Interviewer: A phenylalanine sits exposed on a strand of our target, a bacterial single-stranded DNA-binding protein, and a 75-residue minibinder lies across it.

The target is: MNNVVLKGRLTKDVELRYTQASEPKAYCMFGLAVNRMKQGECDFINCKAWGKTAEFIGQYFKKGQEILLQGRIEVSTQDTDGVKKTFTNVVAERVEFCGSKGDNQASNTDGSAGFTPTNFDEDDDLPF

The binder starts as: SKRNRRKYLEFLKDQFEQMAYILPDVDPDWLLEYAIDDIRDFAEENGIDDEELEEFIEEMREFAEKVKEEREANQ

Computed backbone of the complex, before any changes:
Amino acid sequence: MNNVVLKGRLTKDVELRYTQASEPKAYCMFGLAVNRMKQGECDFINCKAWGKTAEFIGQYFKKGQEILLQGRIEVSTQDTDGVKKTFTNVVAERVEFCGSKGDNQASNTDGSAGFTPTNFDEDDDLPF
Amino acid sequence: SKRNRRKYLEFLKDQFEQMAYILPDVDPDWLLEYAIDDIRDFAEENGIDDEELEEFIEEMREFAEKVKEEREANQ
């Protein structure tokens, strides 16, 4: 079993790319800033996505925005000039918004949409 | 924080290296220029001196050269 769930913020806007095969496939590579339990500590995680998942991320998510991601760990090893390099990344399989609804919950006033999500100022929440 | 900024610079270098390896049809010099622009933009936003960036940029240039050499050897 290989399953990872991450909640983090995009470190920059996503650049969508396409493979050069006869049937091009969308992909993107992006970084997530994931806070640790200890305040001020953060991990930066390499992620990639393919196909419709990549297109969805590129269309709807921006730098600093929080994303909920479920995927799998992928490890690649390359022998470069006699030296092995290991690359580890998360392949996103499902992505979801982490609510920005309800900043103006009073303007929504009907209880049927009564979420009160915690919405952070996304640019201010990057750990730089 | 200064620690997180350093970690992110290392992350950007590692991301460039992974892209150069994974994307064999993309010119490594183009990827390098793109990655350098990212690092410079980040440094300007966060008040990082150009001298601090030289270490990362030089290592990235060396990696791009190795990728080009390996591609020539594998033709």
């Amino acid at each position: 079993m290989n399953n990872v769930v991450l909640k983090g913020r995009l470190t920059k806007d996503v650049e969508l790319r396409y493979t050069q095969a006869s049937e091009p496939k969308a992909y993107c590579m992006f970084g997530l800033a994931v806070n640790r339990m200890k305040q001020g500590e953060c991990d930066f995680i390499n992620c990639k996505a393919w196909g419709k998942t990549a297109e969805f991320i590129g269309q709807y998510f921006k730098k600093g925005q929080e994303i909920l991601l479920q995927g799998r760990i992928e490890v690649s090893t390359q022998d470069t000039d006699g030296v092995k390099k290991t690359f580890t990344n998360v392949v996103a399989e499902r992505v979801e918004f982490c609510g920005s609804k309800g900043d103006n919950q009073a303007s929504n006033t009907d209880g049927s949409a009564g979420f009160t999500p915690t919405n952070f100022d996304e640019d201010d929440d990057l750990p730089f | 924080s200064k620690r997180n900024r350093r970690k992110y610079l290392e992350f950007l270098k590692d991301q460039f290296e992974q892209m150069a390896y994974i994307l064999p049809d993309v010119d490594p010099d183009w990827l390098l220029e793109y990655a350098i622009d990212d690092i410079r933009d980040f440094a300007e936003e966060n008040g990082i001196d150009d001298e601090e960036l030289e270490e990362f940029i030089e290592e990235m240039r060396e990696f791009a050269e190795k990728v080009k050499e390996e591609r020539e050897a594998n033709q």

What kind of evidence do we have?

Designer: Every structure and binding effect here is computed, and none is measured. That phenylalanine is target F44, covered by the binder's first helix. Each step makes swaps in the parent, the best binder so far, and is compared with it.

Interviewer: What does N4D+Y8F+F11N do?

Designer: In that helix, N4 hydrogen-bonds to the backbone of target G40 and touches P127. Y8 contacts target T11, F44 and F128, while F11 covers G31, F44, I45 and N46. Predicted affinity decreases sharply, and no reliable pose emerges. Losing F11's ring may strip a hydrophobic patch, though three swaps share the blame.

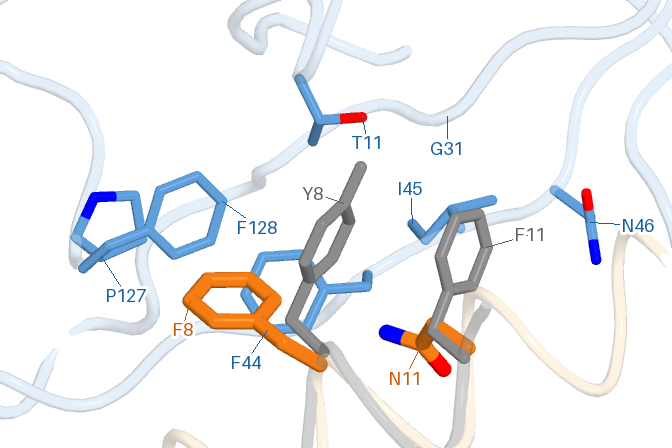
F11N and Y8F laid onto the parent's pose near target T11, F44 and N46, with old side chains gray, new ones orange and target residues blue. Dashes in these pictures mark polar contacts in a single prediction; the text counts only contacts that most of the models share.

Interviewer: And Y21F?

Designer: Y21, late in the first helix, rests against target Q78 and F87. Predicted affinity is essentially unchanged, so the parent stays. Phenylalanine keeps both contacts and adds T77, suggesting that the ring matters more than the hydroxyl.

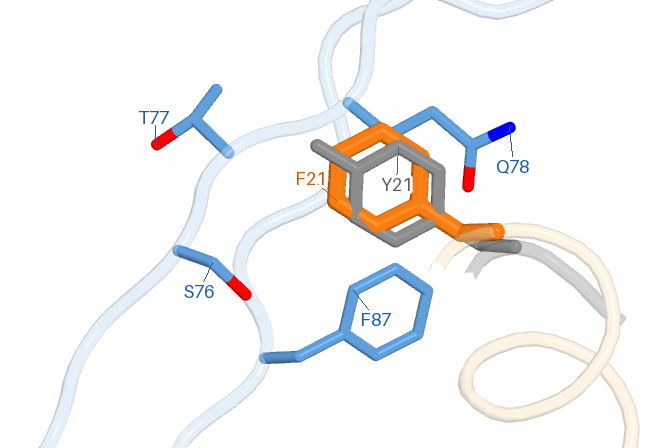
Y21F beside target T77, Q78 and F87.

Interviewer: What about R5Q+K7R+Y8M?

Designer: R5 leans on target F128, as does Y8. K7 pairs with target D43, hydrogen-bonds to the C42 backbone and lies on F44, close to positively charged R36. The variant is predicted to bind far more weakly. Its placement is uncertain, so disrupted packing around the two target rings is only a guess.

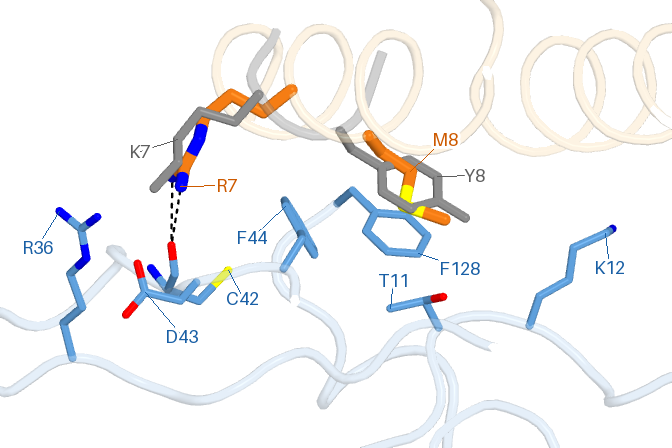
K7R and Y8M near target D43, F44 and F128.

Interviewer: How does N4L+F11R+Q18H fare?

Designer: Besides N4's backbone bond and F11's packing, this alters Q18, which touches target M29 and F87 and hydrogen-bonds to N89. It is computed to be strongly unfavorable, with no dependable pose. Leucine's side chain cannot hydrogen-bond, and arginine brings charge to a ring's site; either could hurt.

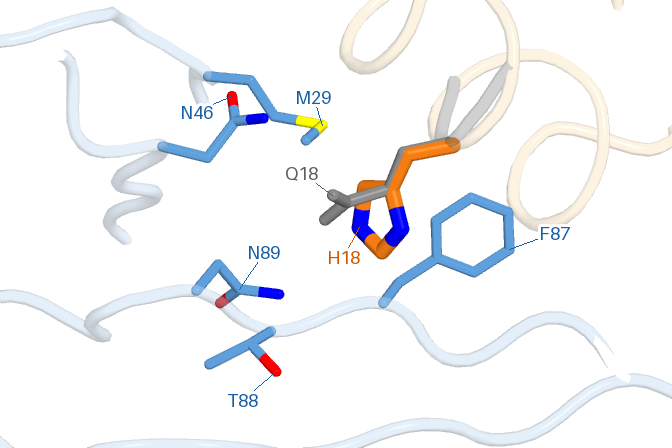
Q18H laid onto the parent's pose near target M29, F87 and N89.

Interviewer: And N4Q alone?

Designer: N4 reaches the target's G40 backbone and P127. Lengthening it by one carbon is predicted to diminish binding greatly, and the binder has no convincing placement. The amide is retained, so reach is probably important here.

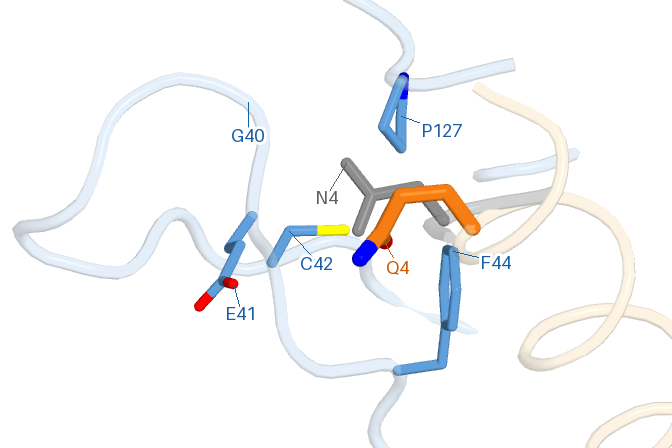
N4Q near target G40, C42 and P127.

Interviewer: What happens with Y34F+D38N+E45L?

Designer: These lie in the second helix. Y34 hydrogen-bonds to target E15, while D38 and E45 form salt bridges with target K12 and K63. Predicted affinity decreases steeply, leaving the pose unresolved. Removing three polar links together may be too much, but none is isolated.

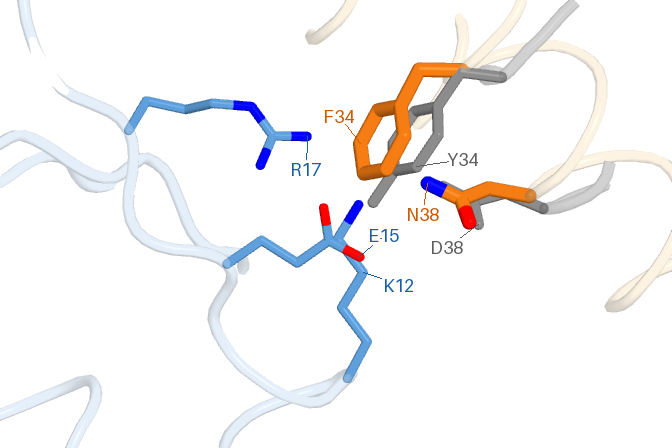
Y34F and D38N near target K12, E15 and R17.

Interviewer: What about E70M?

Designer: E70, in the third helix, rests on target T80. The swap is computed to be about neutral and is not kept. Methionine only grazes target Q78 and T80, so this edge probably contributes little.

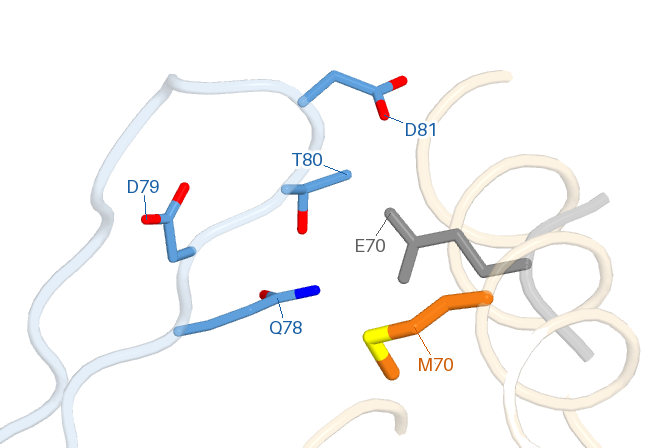
E70M near target Q78 and T80.

Interviewer: And N4D+L23R+E70D?

Designer: N4 bonds to target G40 and E70 touches T80, while L23, in the loop after the first helix, lies against target Y27. This variant is predicted to bind much more weakly, without a trustworthy pose. Aspartate cannot donate asparagine's hydrogen bond, and arginine would sit near target R17, so either may contribute.

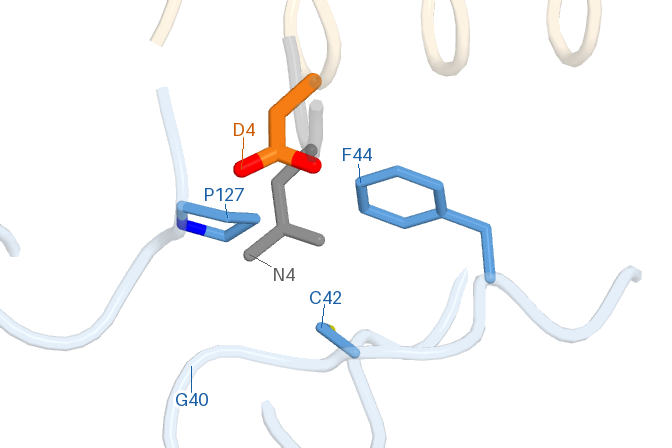
N4D near target G40, F44 and P127.

Interviewer: What does Y34D do?

Designer: Y34 lies against target E15 and hydrogen-bonds to it. Predicted affinity increases, making this the new parent. D34 forms a salt bridge with target R17, which plausibly outweighs having E15's like charge nearby. Binder S1 also loses its backbone bond to target P127.

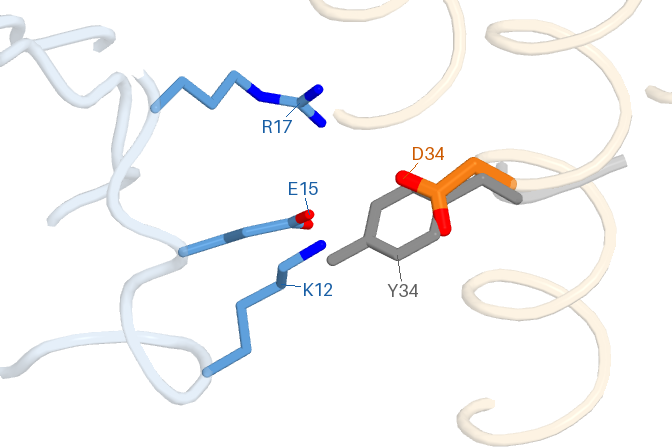
Y34D near target K12, E15 and R17.

Interviewer: How about Q18N+I22H+L23M?

Designer: Q18 contacts target M29, F87 and N89; I22, at the first helix's end, touches M29; and L23 touches Y27. Together the swaps are predicted to boost binding greatly, and all three carry forward. N18 keeps the target's F87 and N89. H22 lies against M29 and F87 and hydrogen-bonds to S76, while M23 spans R17, Y27 and M29. Elsewhere, binder Q15 trades target N46 for K12, and Y8 loses its hydrogen bond to T11. Fuller coverage of the strands likely helps, though no single swap can claim the credit.

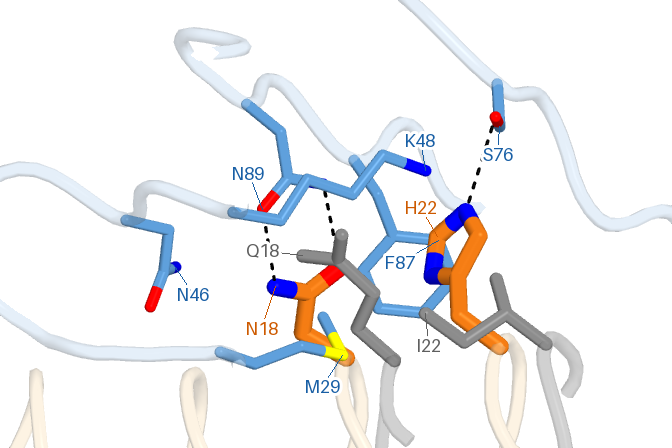
Q18N and I22H near target M29, S76, F87 and N89.

Interviewer: What comes of N4Q+L12A+M19E?

Designer: All are in the first helix. N4 now bonds to the backbones of target G40 and P127, L12 brushes target K12, and M19 rests on M29. The combination is computed to be highly unfavorable. Q4 switches to target C42, A12 has no lasting contact, and E19 pairs with K12 while keeping M29. Binder Y8 loses target T11 and F128, so the new salt bridge apparently cannot offset a loosened helix start.

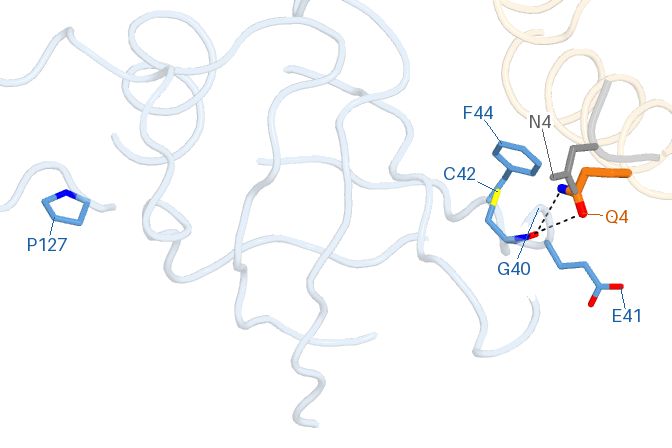
N4Q beside target G40, C42 and P127.

Interviewer: And N4Q+M19E+W30K?

Designer: N4 and M19 have those same contacts, and W30, in the second helix, skims target E15 and R17. Predicted affinity decreases. Q4 makes only glancing contacts, E19 again pairs with target K12, and K30 just reaches E15. Binder R3 loses its salt bridge to target E41. Glutamine may again fit poorly, although the contacts do not explain why this drop is smaller.

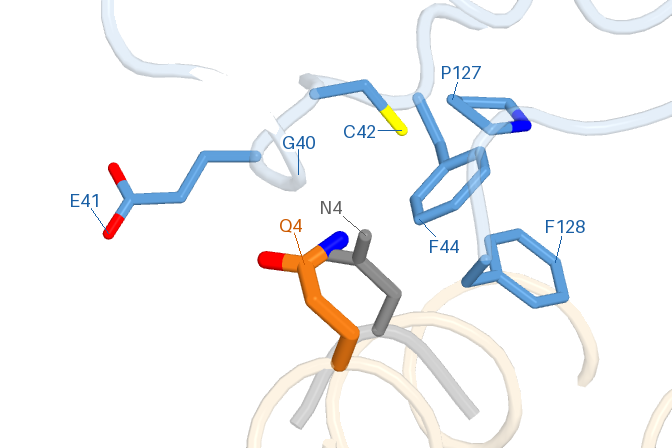
N4Q near target G40, E41, C42 and F44.

Interviewer: What does Y21F do in this parent?

Designer: Here Y21 hydrogen-bonds to the target's T77 backbone as well as touching Q78 and F87. Predicted binding stays about level, and tyrosine remains. F21 gives up the bond but keeps the packing, again suggesting that the ring does the work.

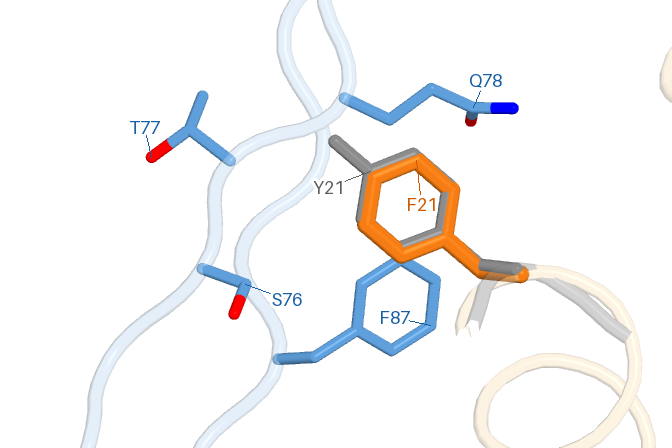
Y21F beside target T77, Q78 and F87.

Interviewer: What about K7R+F11L+E17Q?

Designer: K7 holds target C42, D43 and F44, F11 covers G31 and F44 through N46, and E17, further along the first helix, pairs with K85 and touches F87. The variant is predicted to bind far more weakly, and the pose moves. R7 loses target D43, L11 loses G31 and I45, and Q17 keeps a hydrogen bond to K85 without the charge pairing. Thinner packing and lost salt bridges probably add up.

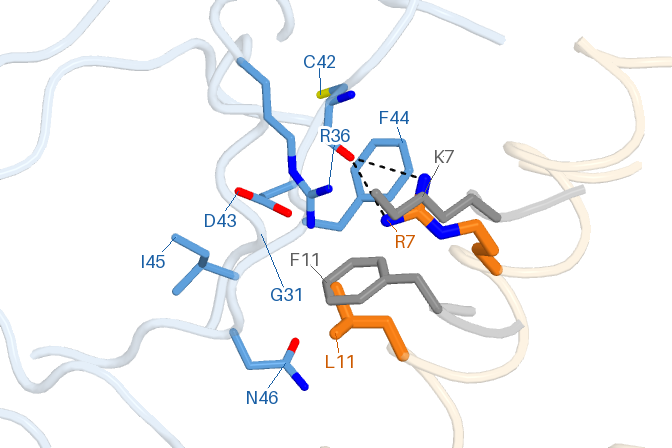
F11L and K7R near target G31, D43, F44 and N46.

Interviewer: And N4Q+Y8L+K66R?

Designer: N4 bonds to target G40 and P127, and Y8 bridges T11, F44 and F128. K66, in the third helix, touches target T80 and pairs with D81. These swaps are predicted to diminish binding severely. Q4 moves to target C42, L8 retains only F44, and R66 loses D81. Binder F42 also lets go of target F128, hinting that tyrosine's ring helps hold the target's tail.

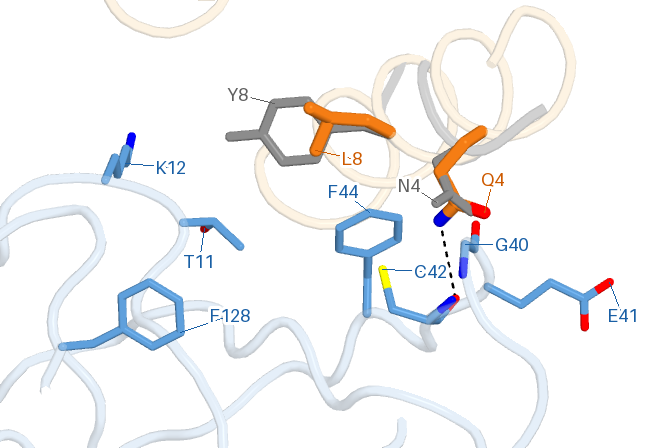
N4Q and Y8L near target T11, C42, F44 and F128.

Interviewer: How does K7R+N18Q+E70L turn out?

Designer: K7 pairs with target D43, N18 contacts F87 and N89, and E70 now hydrogen-bonds to T80. Predicted affinity decreases substantially. R7 trades target D43 for E41, and L70 hardly reaches Q78. Q18 adds target N46 and T88, but binder H22 loses M29 and M23 loses R17. The longer glutamine may displace those neighbors, though arginine could also be responsible.

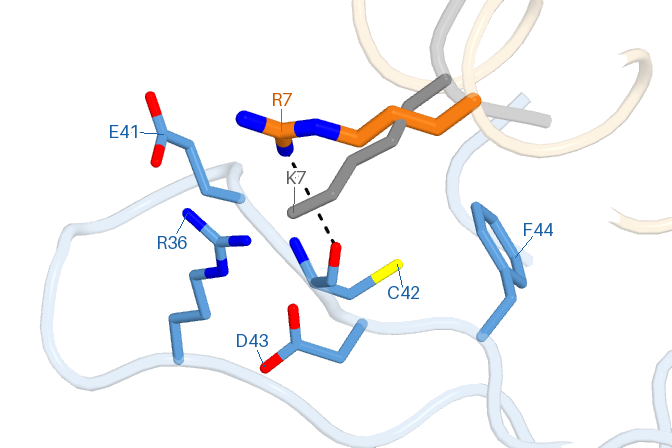
K7R near target R36, E41, D43 and F44.

Interviewer: Which design comes out best?

Designer: The one carrying Q18N+I22H+L23M+Y34D, which has a confidently modelled interface and is predicted to bind far more tightly than the start. Its D34 no longer shows the bridge to target R17, so that explanation remains tentative.

Its sequence is: SKRNRRKYLEFLKDQFENMAYHMPDVDPDWLLEDAIDDIRDFAEENGIDDEELEEFIEEMREFAEKVKEEREANQ

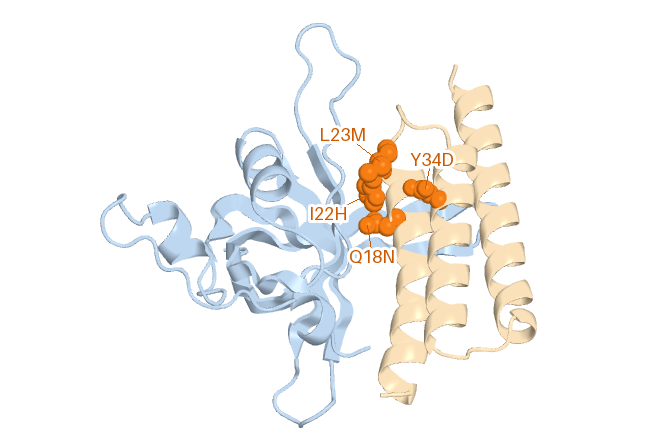
The final complex, with the target pale blue, the binder pale orange and side chains that differ from the start as orange spheres.

Interviewer: So what does this target want from a binder?

Designer: The predictions favor a first helix laid along the target's strands. It needs asparagine at 4 to reach the G40 backbone, and seems to prefer lysine at 7 beside D43 and aromatic rings at 8 and 11 around F44. Further along, N18, H22 and M23 together suit the target surface formed by Y27, M29, S76, F87 and N89. Position 21 accepts tyrosine or phenylalanine, and 34 prefers aspartate to tyrosine.

The predictions also favor keeping the binder's E17, D38 and K66 opposite target K85, K12 and D81. Avoid glutamine at 4, and be wary of arginine at 7 or losing the rings at 8 and 11, although those changes appear only in combinations.